# Nanobody variants against a TetR-like protein

The target was a TetR-like C-terminal domain-containing protein from Bacillaceae.

Target sequence: MEWVDATKTYFEYFESNYLFFSTMLASKAAPSFRRKFLEFLIEAFKDEVDKTKNHSLNADIIVKFAANAYVGVLESWLKEGMPYPPYVMAKEMGILLERIVDAHKFYMRQGFTESPKYFIKMLPKSD

Starting nanobody, numbered sequentially along the chain: QVQLVESGGGLVQPGGSLRLSCVDSRSISGLYIMNWYRQAPGKERELVAALFNFGIILYADSVKGRFTISRDNAKNTVYLQMRDLKPEDTAVYYCNLVIFFSTGDNPWGQGTQVTVSS

Backbone model:
């Protein structure tokens, strides 16, 4: 739930400023922006993984996977001209992020005892 | 709980300068984006500068080289230094904060009018 709302806020921000960010992504600034944004998300997701008591997974791999997926999905969505509205992106990504970061809660609700090793299916339908 | 207050607008001649201020009372952790927008009469609000707390600053092409965004953490204040102002810069300027992992709470300031006219 929190993940869906948080993701919606960011996708709405980028949608509202589409020309600004699509112009930036086509410029020489894009590699630096992507790198710094990714580095920051890795730190932010590390803090969230530590809170979720996800003991069955390697936290470092989870964090890097989630952060790279987030940046990659956002970038692809912007480059493709926003083919899905923010609420769809937030719902789908928010659920997947919850699965990966808060796997204990998610799989206990589903009756599983395994970690969410299917995160790689979260990646968007790319170009 | 968050209160953003813009100030520093006014009437200025073409080529002039103004510095806008946005006071942010928030103690913020995590990713946040401090934004300056403007809205001219009959136009949609547009982003002119974005400061990401991890050190990336982006500008709209129309203001690049003339506007500078900065933050004074000790004063909880974000600035927009505007130089070489042009009539097309005439607008109400707003600051706005977007916080990662926050739900729905992206507060807007009241706006400050900038008028560039002979």
């Amino acid at each position: 739930m929190e993940w869906v709302d948080a993701t919606k806020t960011y996708f709405e921000y980028f949608e509202s400023n589409y020309l600004f960010f699509s112009t930036m992504l086509a410029s020489k600034a894009a590699p630096s922006f992507r790198r710094k944004f990714l580095e920051f998300l890795i730190e932010a997701f590390k803090d969230e993984v530590d809170k979720t008591k996800n003991h069955s997974l390697n936290a470092d791999i989870i964090v890097k996977f989630a952060a790279n997926a987030y940046v990659g999905v956002l970038e692809s969505w912007l480059k493709e001209g926003m083919p899905y509205p923010p609420y769809v992106m937030a719902k789908e990504m928010g659920i997947l992020l919850e699965r990966i970061v808060d796997a204990h809660k998610f799989y206990m609700r589903q009756g599983f005892t395994e970690s969410p090793k299917y995160f790689i299916k979260m990646l968007p339908k790319s170009d | 709980q968050v209160q953003l207050v813009e100030s520093g607008g006014g009437l200025v001649q073409p080529g002039g300068s103004l510095r806008l201020s946005c006071v942010d009372s928030r103690s913020i952790s995590g990713l946040y984006i401090m934004n300056w927008y403007r809205q001219a009469p009959g136009k949609e609000r547009e982003l002119v500068a974005a400061l990401f707390n991890f050190g990336i600053i982006l500008y709209a092409d129309s203001v690049k080289g003339r506007f500078t965004i900065s933050r004074d953490n000790a004063k909880n204040t974000v600035y927009l230094q505007m130089r070489d102002l042009k009539p097309e810069d005439t607008a109400v300027y707003y600051c706005n904060l977007v916080i990662f992992f926050s739900t729905g709470d992206n507060p807007w300031g009241q706006g400050t009018q900038v008028t560039v006219s002979s």

All structures and outcomes here are computed predictions; no binding was measured.

## Phe54Val and Leu58Tyr

Swapping Phe54Val and Leu58Tyr in the nanobody's CDR2 made a far poorer predicted binder. Phe54 had rested on target Lys36, Phe37 and Phe40, and Leu58 on target Phe20, Phe21, Met24 and Phe33. Both mostly hydrophobic patches were disturbed at once, and no reliable pose emerged to show which mattered.

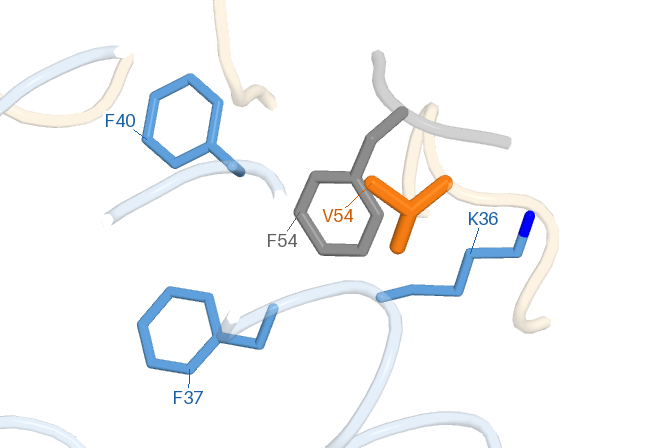
Phe54Val near target Lys36, Phe37 and Phe40, with the old side chain gray, the new one orange and target residues blue. These views use one predicted model apiece and draw its polar contacts as dashes; the text follows the consensus of the predictions, so the two can differ.

## Asn35His and Phe54Leu

With Asn35His and Phe54Leu, predicted affinity was much lower. Asn35, in CDR1, had hydrogen-bonded to target Tyr13. A bulkier histidine may not have fitted there, but Phe54 lost its ring too, and the placement was too uncertain to separate the effects.

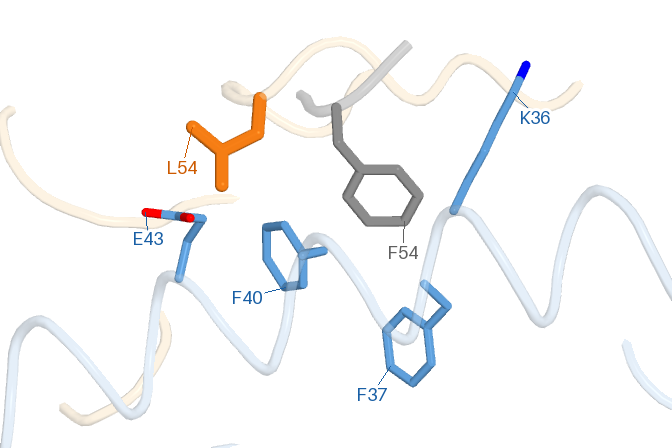
Phe54Leu beside target Lys36, Phe37, Phe40 and Glu43.

## Phe52Tyr, Ile99Leu and Phe101Trp

The Phe52Tyr, Ile99Leu and Phe101Trp variant was far inferior by the score. Phe52 had lain against target Phe21 and Phe33, an awkward place for a hydroxyl. In CDR3, Ile99 had grazed target Tyr10, while Phe101 met target Trp3 and Phe45. Without a dependable pose, the cause stayed open.

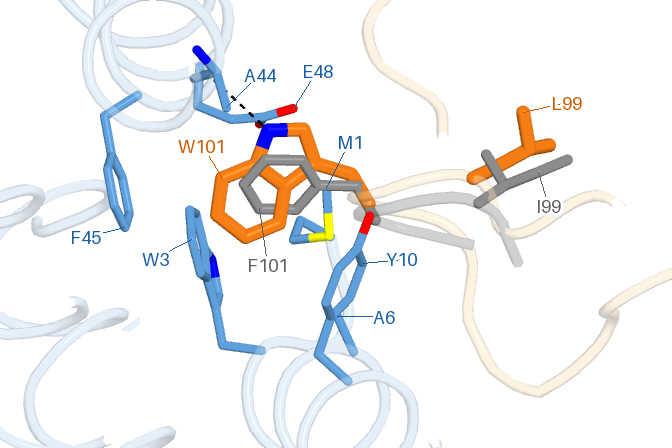
Phe101Trp and Ile99Leu with target Trp3, Tyr10, Phe45 and their neighbors.

## Leu31Tyr and Leu58Trp

Together, Leu31Tyr and Leu58Trp were predicted to weaken binding. In CDR1, Tyr31 gave up leucine's contacts with target Tyr10 but hydrogen-bonded to target Asp47 and the Glu43 backbone. Trp58 kept target Phe20 and Met24 while losing Phe21 and Phe33. The new polar bonds perhaps could not repay the lost packing.

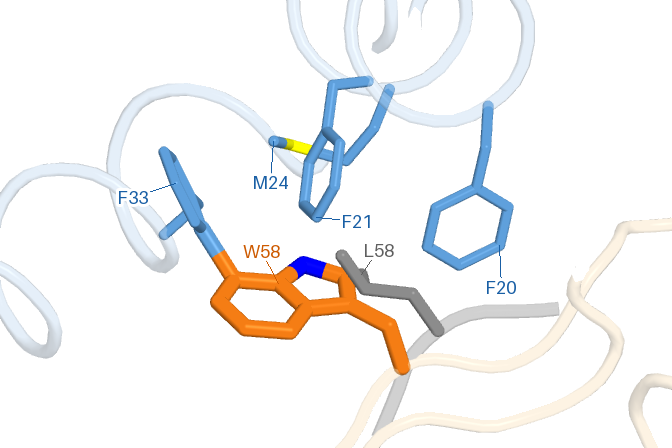
Leu58Trp against target Phe20, Phe21, Met24 and Phe33.

## Leu58Arg

Leu58Arg alone was predicted to bind far more weakly, and the complex had no convincing pose. Leucine had occupied a patch of target phenylalanines and methionine, where a charged group would probably pay to shed its water without finding a partner.

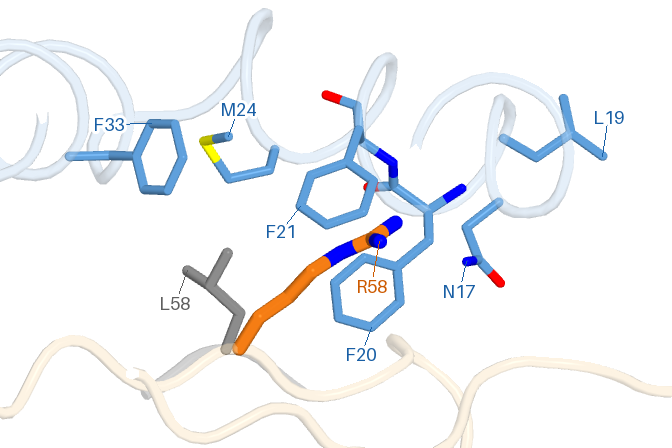
Leu58Arg near target Phe20, Phe21, Met24 and Phe33, with the variant laid onto the earlier pose.

## Tyr59Arg

Predicted affinity was essentially unchanged by Tyr59Arg. Both side chains only brushed target Phe20, so this CDR2 position, although next to Leu58, seemed peripheral enough to accept a charge.

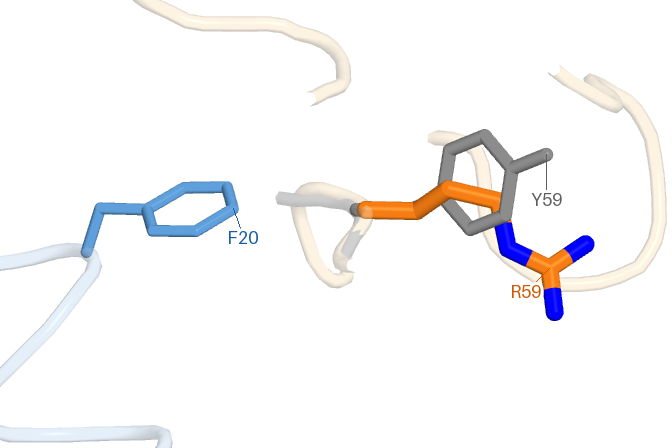
Tyr59Arg beside target Phe20.

## Ile33Thr

The CDR1 swap Ile33Thr gave a much poorer predicted binder. Isoleucine had packed against target Tyr10 and Tyr13, whereas threonine left both and met target Phe20. Those tyrosine rings apparently needed a nonpolar partner to hold the nanobody in place.

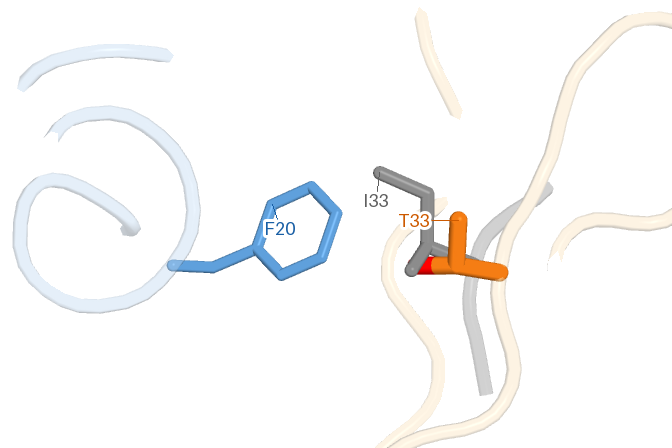
Ile33Thr near target Phe20, with the old binder laid onto the new pose.

## Leu31Asn

Leu31Asn was superior by the score and replaced the start as the working design. Asn31 touched target Phe40 and Ala44 but lost leucine's packing and backbone hydrogen bond with target Tyr10. Meanwhile, binder Phe52 gained target Phe37 and Phe40, and binder Phe100 gained target Ala44. The benefit may have come from those neighbors settling closer.

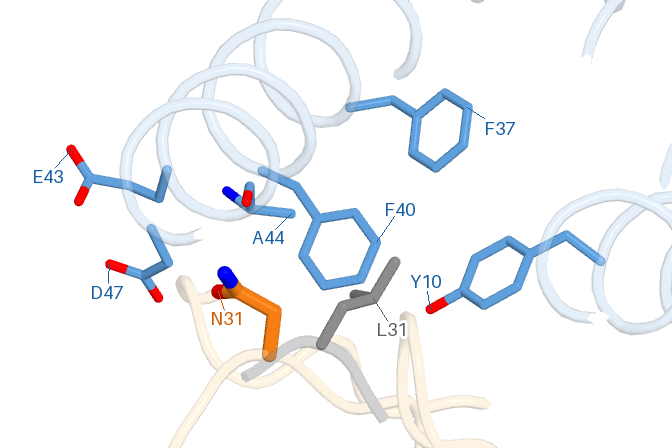
Leu31Asn among target Tyr10, Phe40, Ala44 and nearby residues.

## Gly30Arg

Gly30Arg left predicted affinity about the same and was not kept. Neither residue made a lasting contact with the target from this CDR1 position.

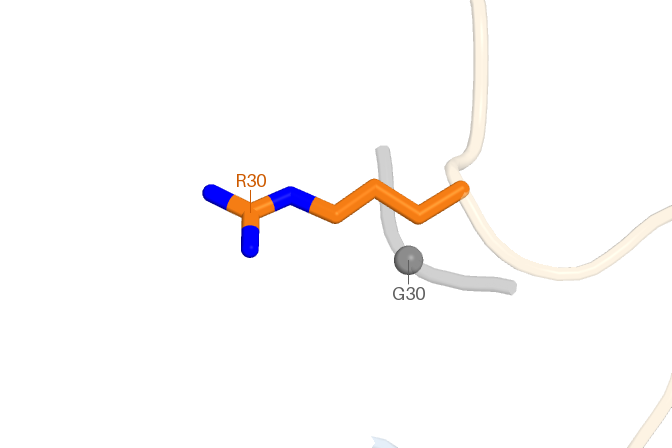
Gly30Arg, with no target residue close enough to draw.

## Asn31Trp, Asn35Leu and Phe54Val

Combining Asn31Trp, Asn35Leu and Phe54Val made predicted affinity much lower and left the pose unresolved. Leucine's side chain could not reproduce Asn35's hydrogen bond to target Tyr13. The other swaps added and removed bulk beside target Phe40, so any of the three could have been responsible.

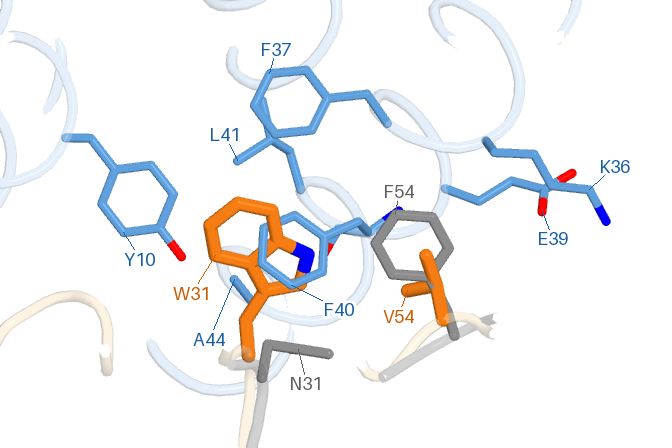
Asn31Trp and Phe54Val around target Tyr10, Phe37 and Phe40, with the variant laid onto the earlier pose.

## Asn35Gln

By the score, Asn35Gln was far inferior. Glutamine still packed on and hydrogen-bonded to target Tyr13, while binder Ile56 lost target Phe33. The contacts hardly explained so large a drop, though the extra methylene may have nudged the interface apart.

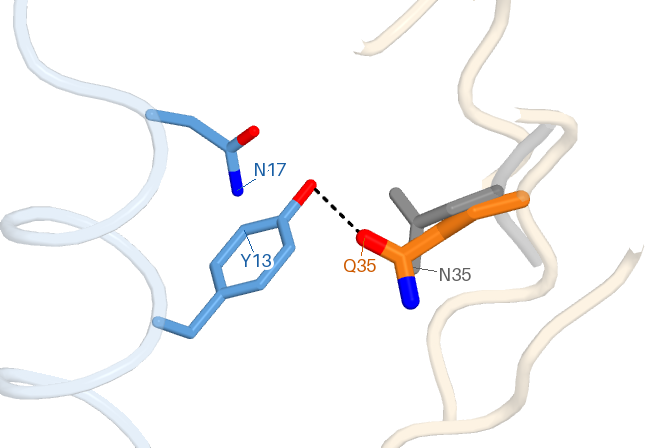
Asn35Gln with target Tyr13 and Asn17.

## Tyr32Phe, Phe54Ile and Tyr59Phe

The Tyr32Phe, Phe54Ile and Tyr59Phe variant was about level by the score and was set aside. Positions 32 and 59 still only skimmed target Phe40 and Phe20, respectively. Ile54 kept target Phe40 and added Glu39, suggesting that a ring was dispensable at 54 in this setting.

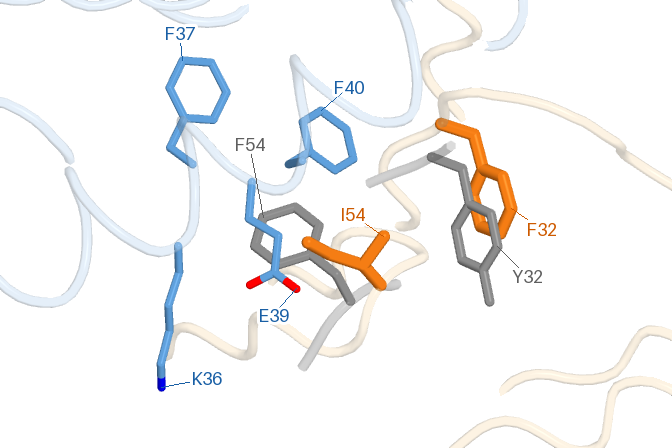
Phe54Ile and Tyr32Phe near target Lys36, Phe37, Glu39 and Phe40.

## Asn35Asp, Tyr59Asn and Phe100Trp

Asn35Asp, Tyr59Asn and Phe100Trp produced a poorer predicted binder. Asp35 retained the bond to target Tyr13, and position 59 remained marginal. Trp100 traded target Leu41 and Ala44 for Ala6 and Tyr70, and binder Phe101 lost target Ala44 and Phe45. Either the new charge or the rearranged CDR3 packing could have been costly.

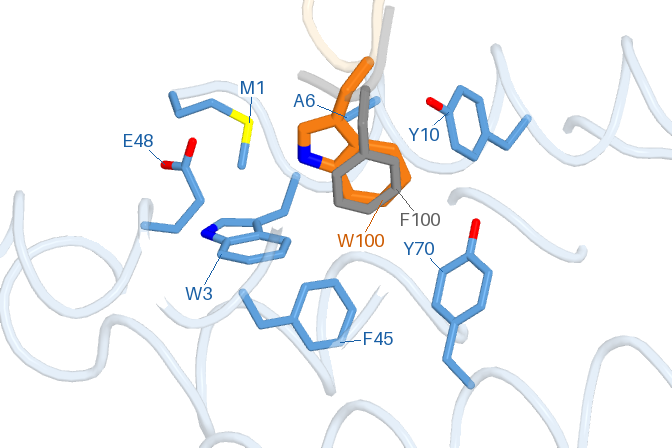
Phe100Trp among target Ala6, Tyr10, Phe45, Tyr70 and their neighbors.

## Ile33Val and Phe101Gly

The variant carrying Ile33Val and Phe101Gly was predicted to bind more tightly and became the working design. Val33 stayed nonpolar and kept target Tyr13, though not Tyr10. Gly101 abandoned a broad patch including target Trp3 and Phe45, and its backbone hydrogen-bonded to target Thr9.

Elsewhere, Asn31 formed a hydrogen bond to target Tyr10, Phe52 exchanged target Phe37 and Phe40 for Tyr13, and Phe54 gained target Phe33. Less bulk may have allowed better seating, but neither swap was tested alone.

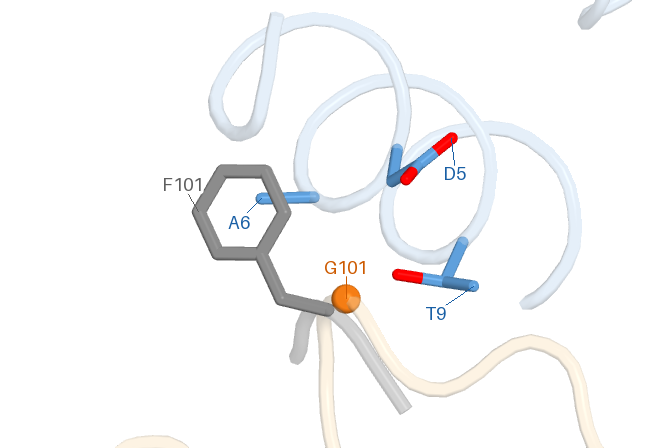
Phe101Gly near target Asp5, Ala6 and Thr9, with the old binder laid onto the new pose.

## Tyr59His, Gly101Ala and Thr103Val

Tyr59His, Gly101Ala and Thr103Val made little difference to predicted affinity and were dropped. Ala101 lost the bond to target Thr9, Val103 packed more closely on target Asp5, and His59 stayed at the fringe of target Phe20. The Thr9 bond was perhaps minor, or its loss was offset.

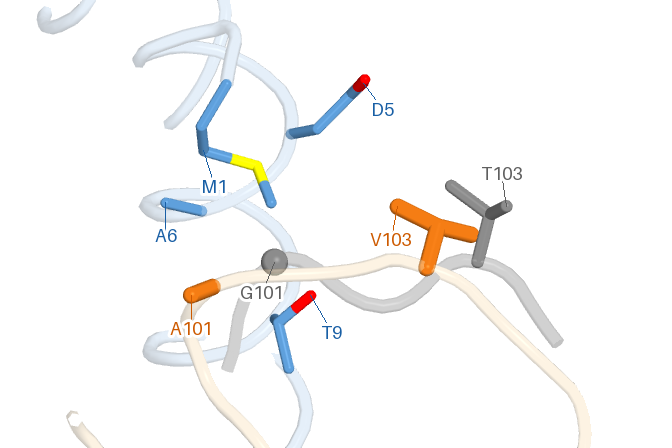
Gly101Ala and Thr103Val beside target Met1, Asp5, Ala6 and Thr9.

## Val33Leu and Ala50Ile

Predicted binding was far weaker with Val33Leu and Ala50Ile. Leu33 kept target Tyr13, which Ala50 in CDR2 had just grazed, but Ile50 pressed on target Phe20 and Phe21. The pose moved: Asn31 lost its bond to target Tyr10, and Phe52 left target Tyr13 and Phe21 for Phe37. This looked like crowding at the center of the interface.

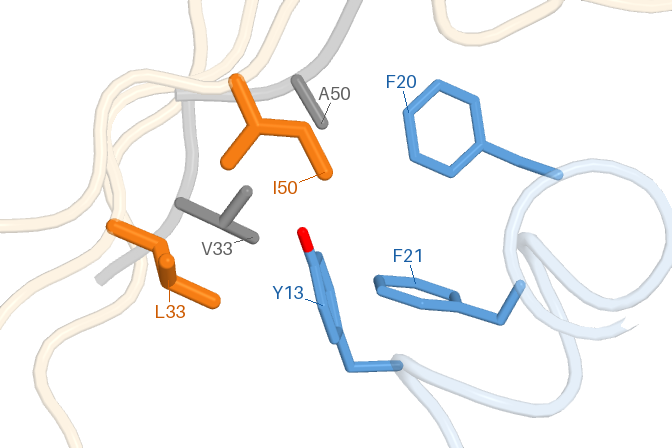
Ala50Ile and Val33Leu against target Tyr13, Phe20 and Phe21.

## Gly30Arg again

On the newer working design, Gly30Arg was a comparable predicted binder and was not adopted. Where glycine had made no stable contact, arginine only brushed target Phe40.

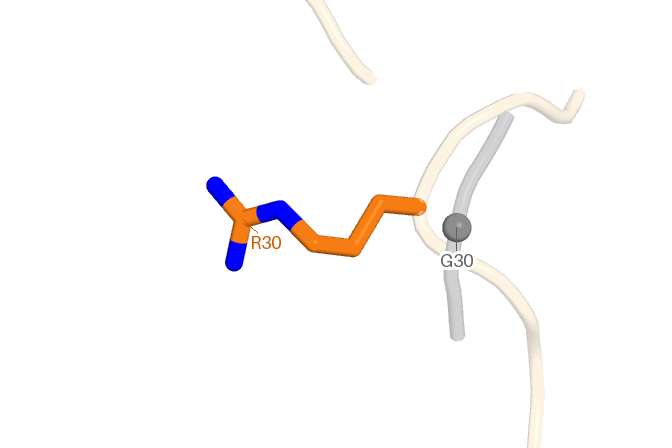
Gly30Arg, with no target residue within drawing range.

## Gly30Arg, Ile56Val and Ile57Ala

Predicted affinity was higher with Gly30Arg, Ile56Val and Ile57Ala, and all three were kept. Arg30 now formed a salt bridge with target Asp47. In CDR2, Val56 retained target Phe33 and Lys36 but lost Ser32, while position 57 stayed clear of the target. Since Arg30 alone had been neutral, the CDR2 trimming may have helped it reach Asp47, or contributed independently.

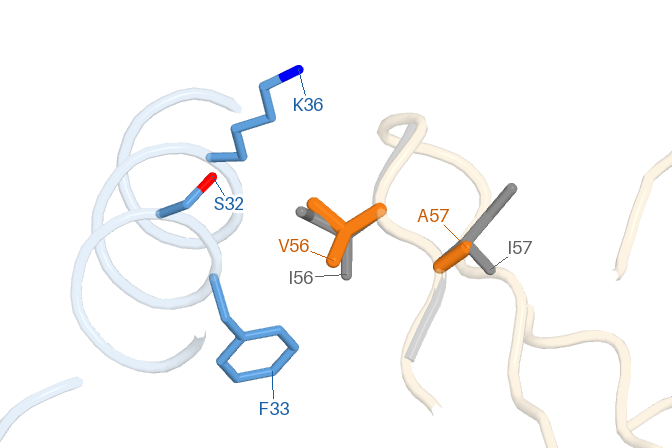
Ile56Val and Ile57Ala near target Ser32, Phe33 and Lys36.

## The resulting design

That variant was the best overall, a far better predicted binder than the start, with a confidently modelled interface. It carried Gly30Arg, Leu31Asn, Ile33Val, Ile56Val, Ile57Ala and Phe101Gly.

Final nanobody: QVQLVESGGGLVQPGGSLRLSCVDSRSISRNYVMNWYRQAPGKERELVAALFNFGVALYADSVKGRFTISRDNAKNTVYLQMRDLKPEDTAVYYCNLVIFGSTGDNPWGQGTQVTVSS

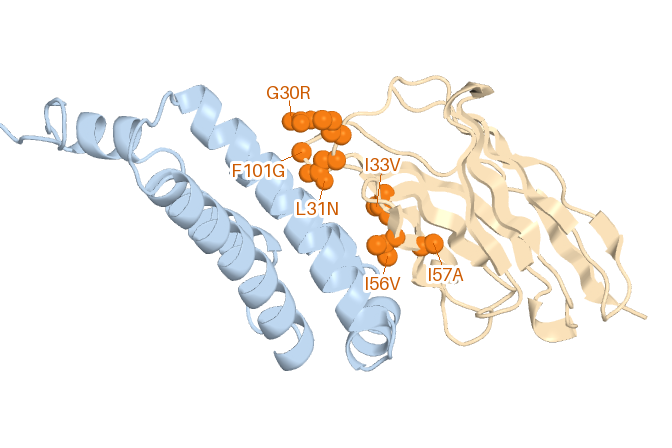
The final complex, with the target pale blue, the binder pale orange and the changed side chains as orange spheres.

## What this target wants

The predictions favored hydrophobic side chains over the target's aromatic helical surface. Binder Leu47, Phe52, Phe54, Val56 and Leu58 together covered target Phe20, Phe21, Met24, Phe33, Phe37 and Phe40. Binder Val33, Val98 and Phe100 gathered around target Tyr13.

The favored polar contacts joined binder Asn35 to target Tyr13, framework Tyr37 to target Asn17, and Asn31 to target Tyr10. Arg30 paired with target Asp47 only in combination with other swaps. A small residue suited binder position 101, while 59 appeared permissive.

The clearest things to avoid in the binder were a positive charge at 58, a polar residue at 33 and a longer amide at 35. Added bulk at 33 and 50 together was also disfavored. Overall, the predictions favored keeping the hydrophobic core and trimming the side chains around it.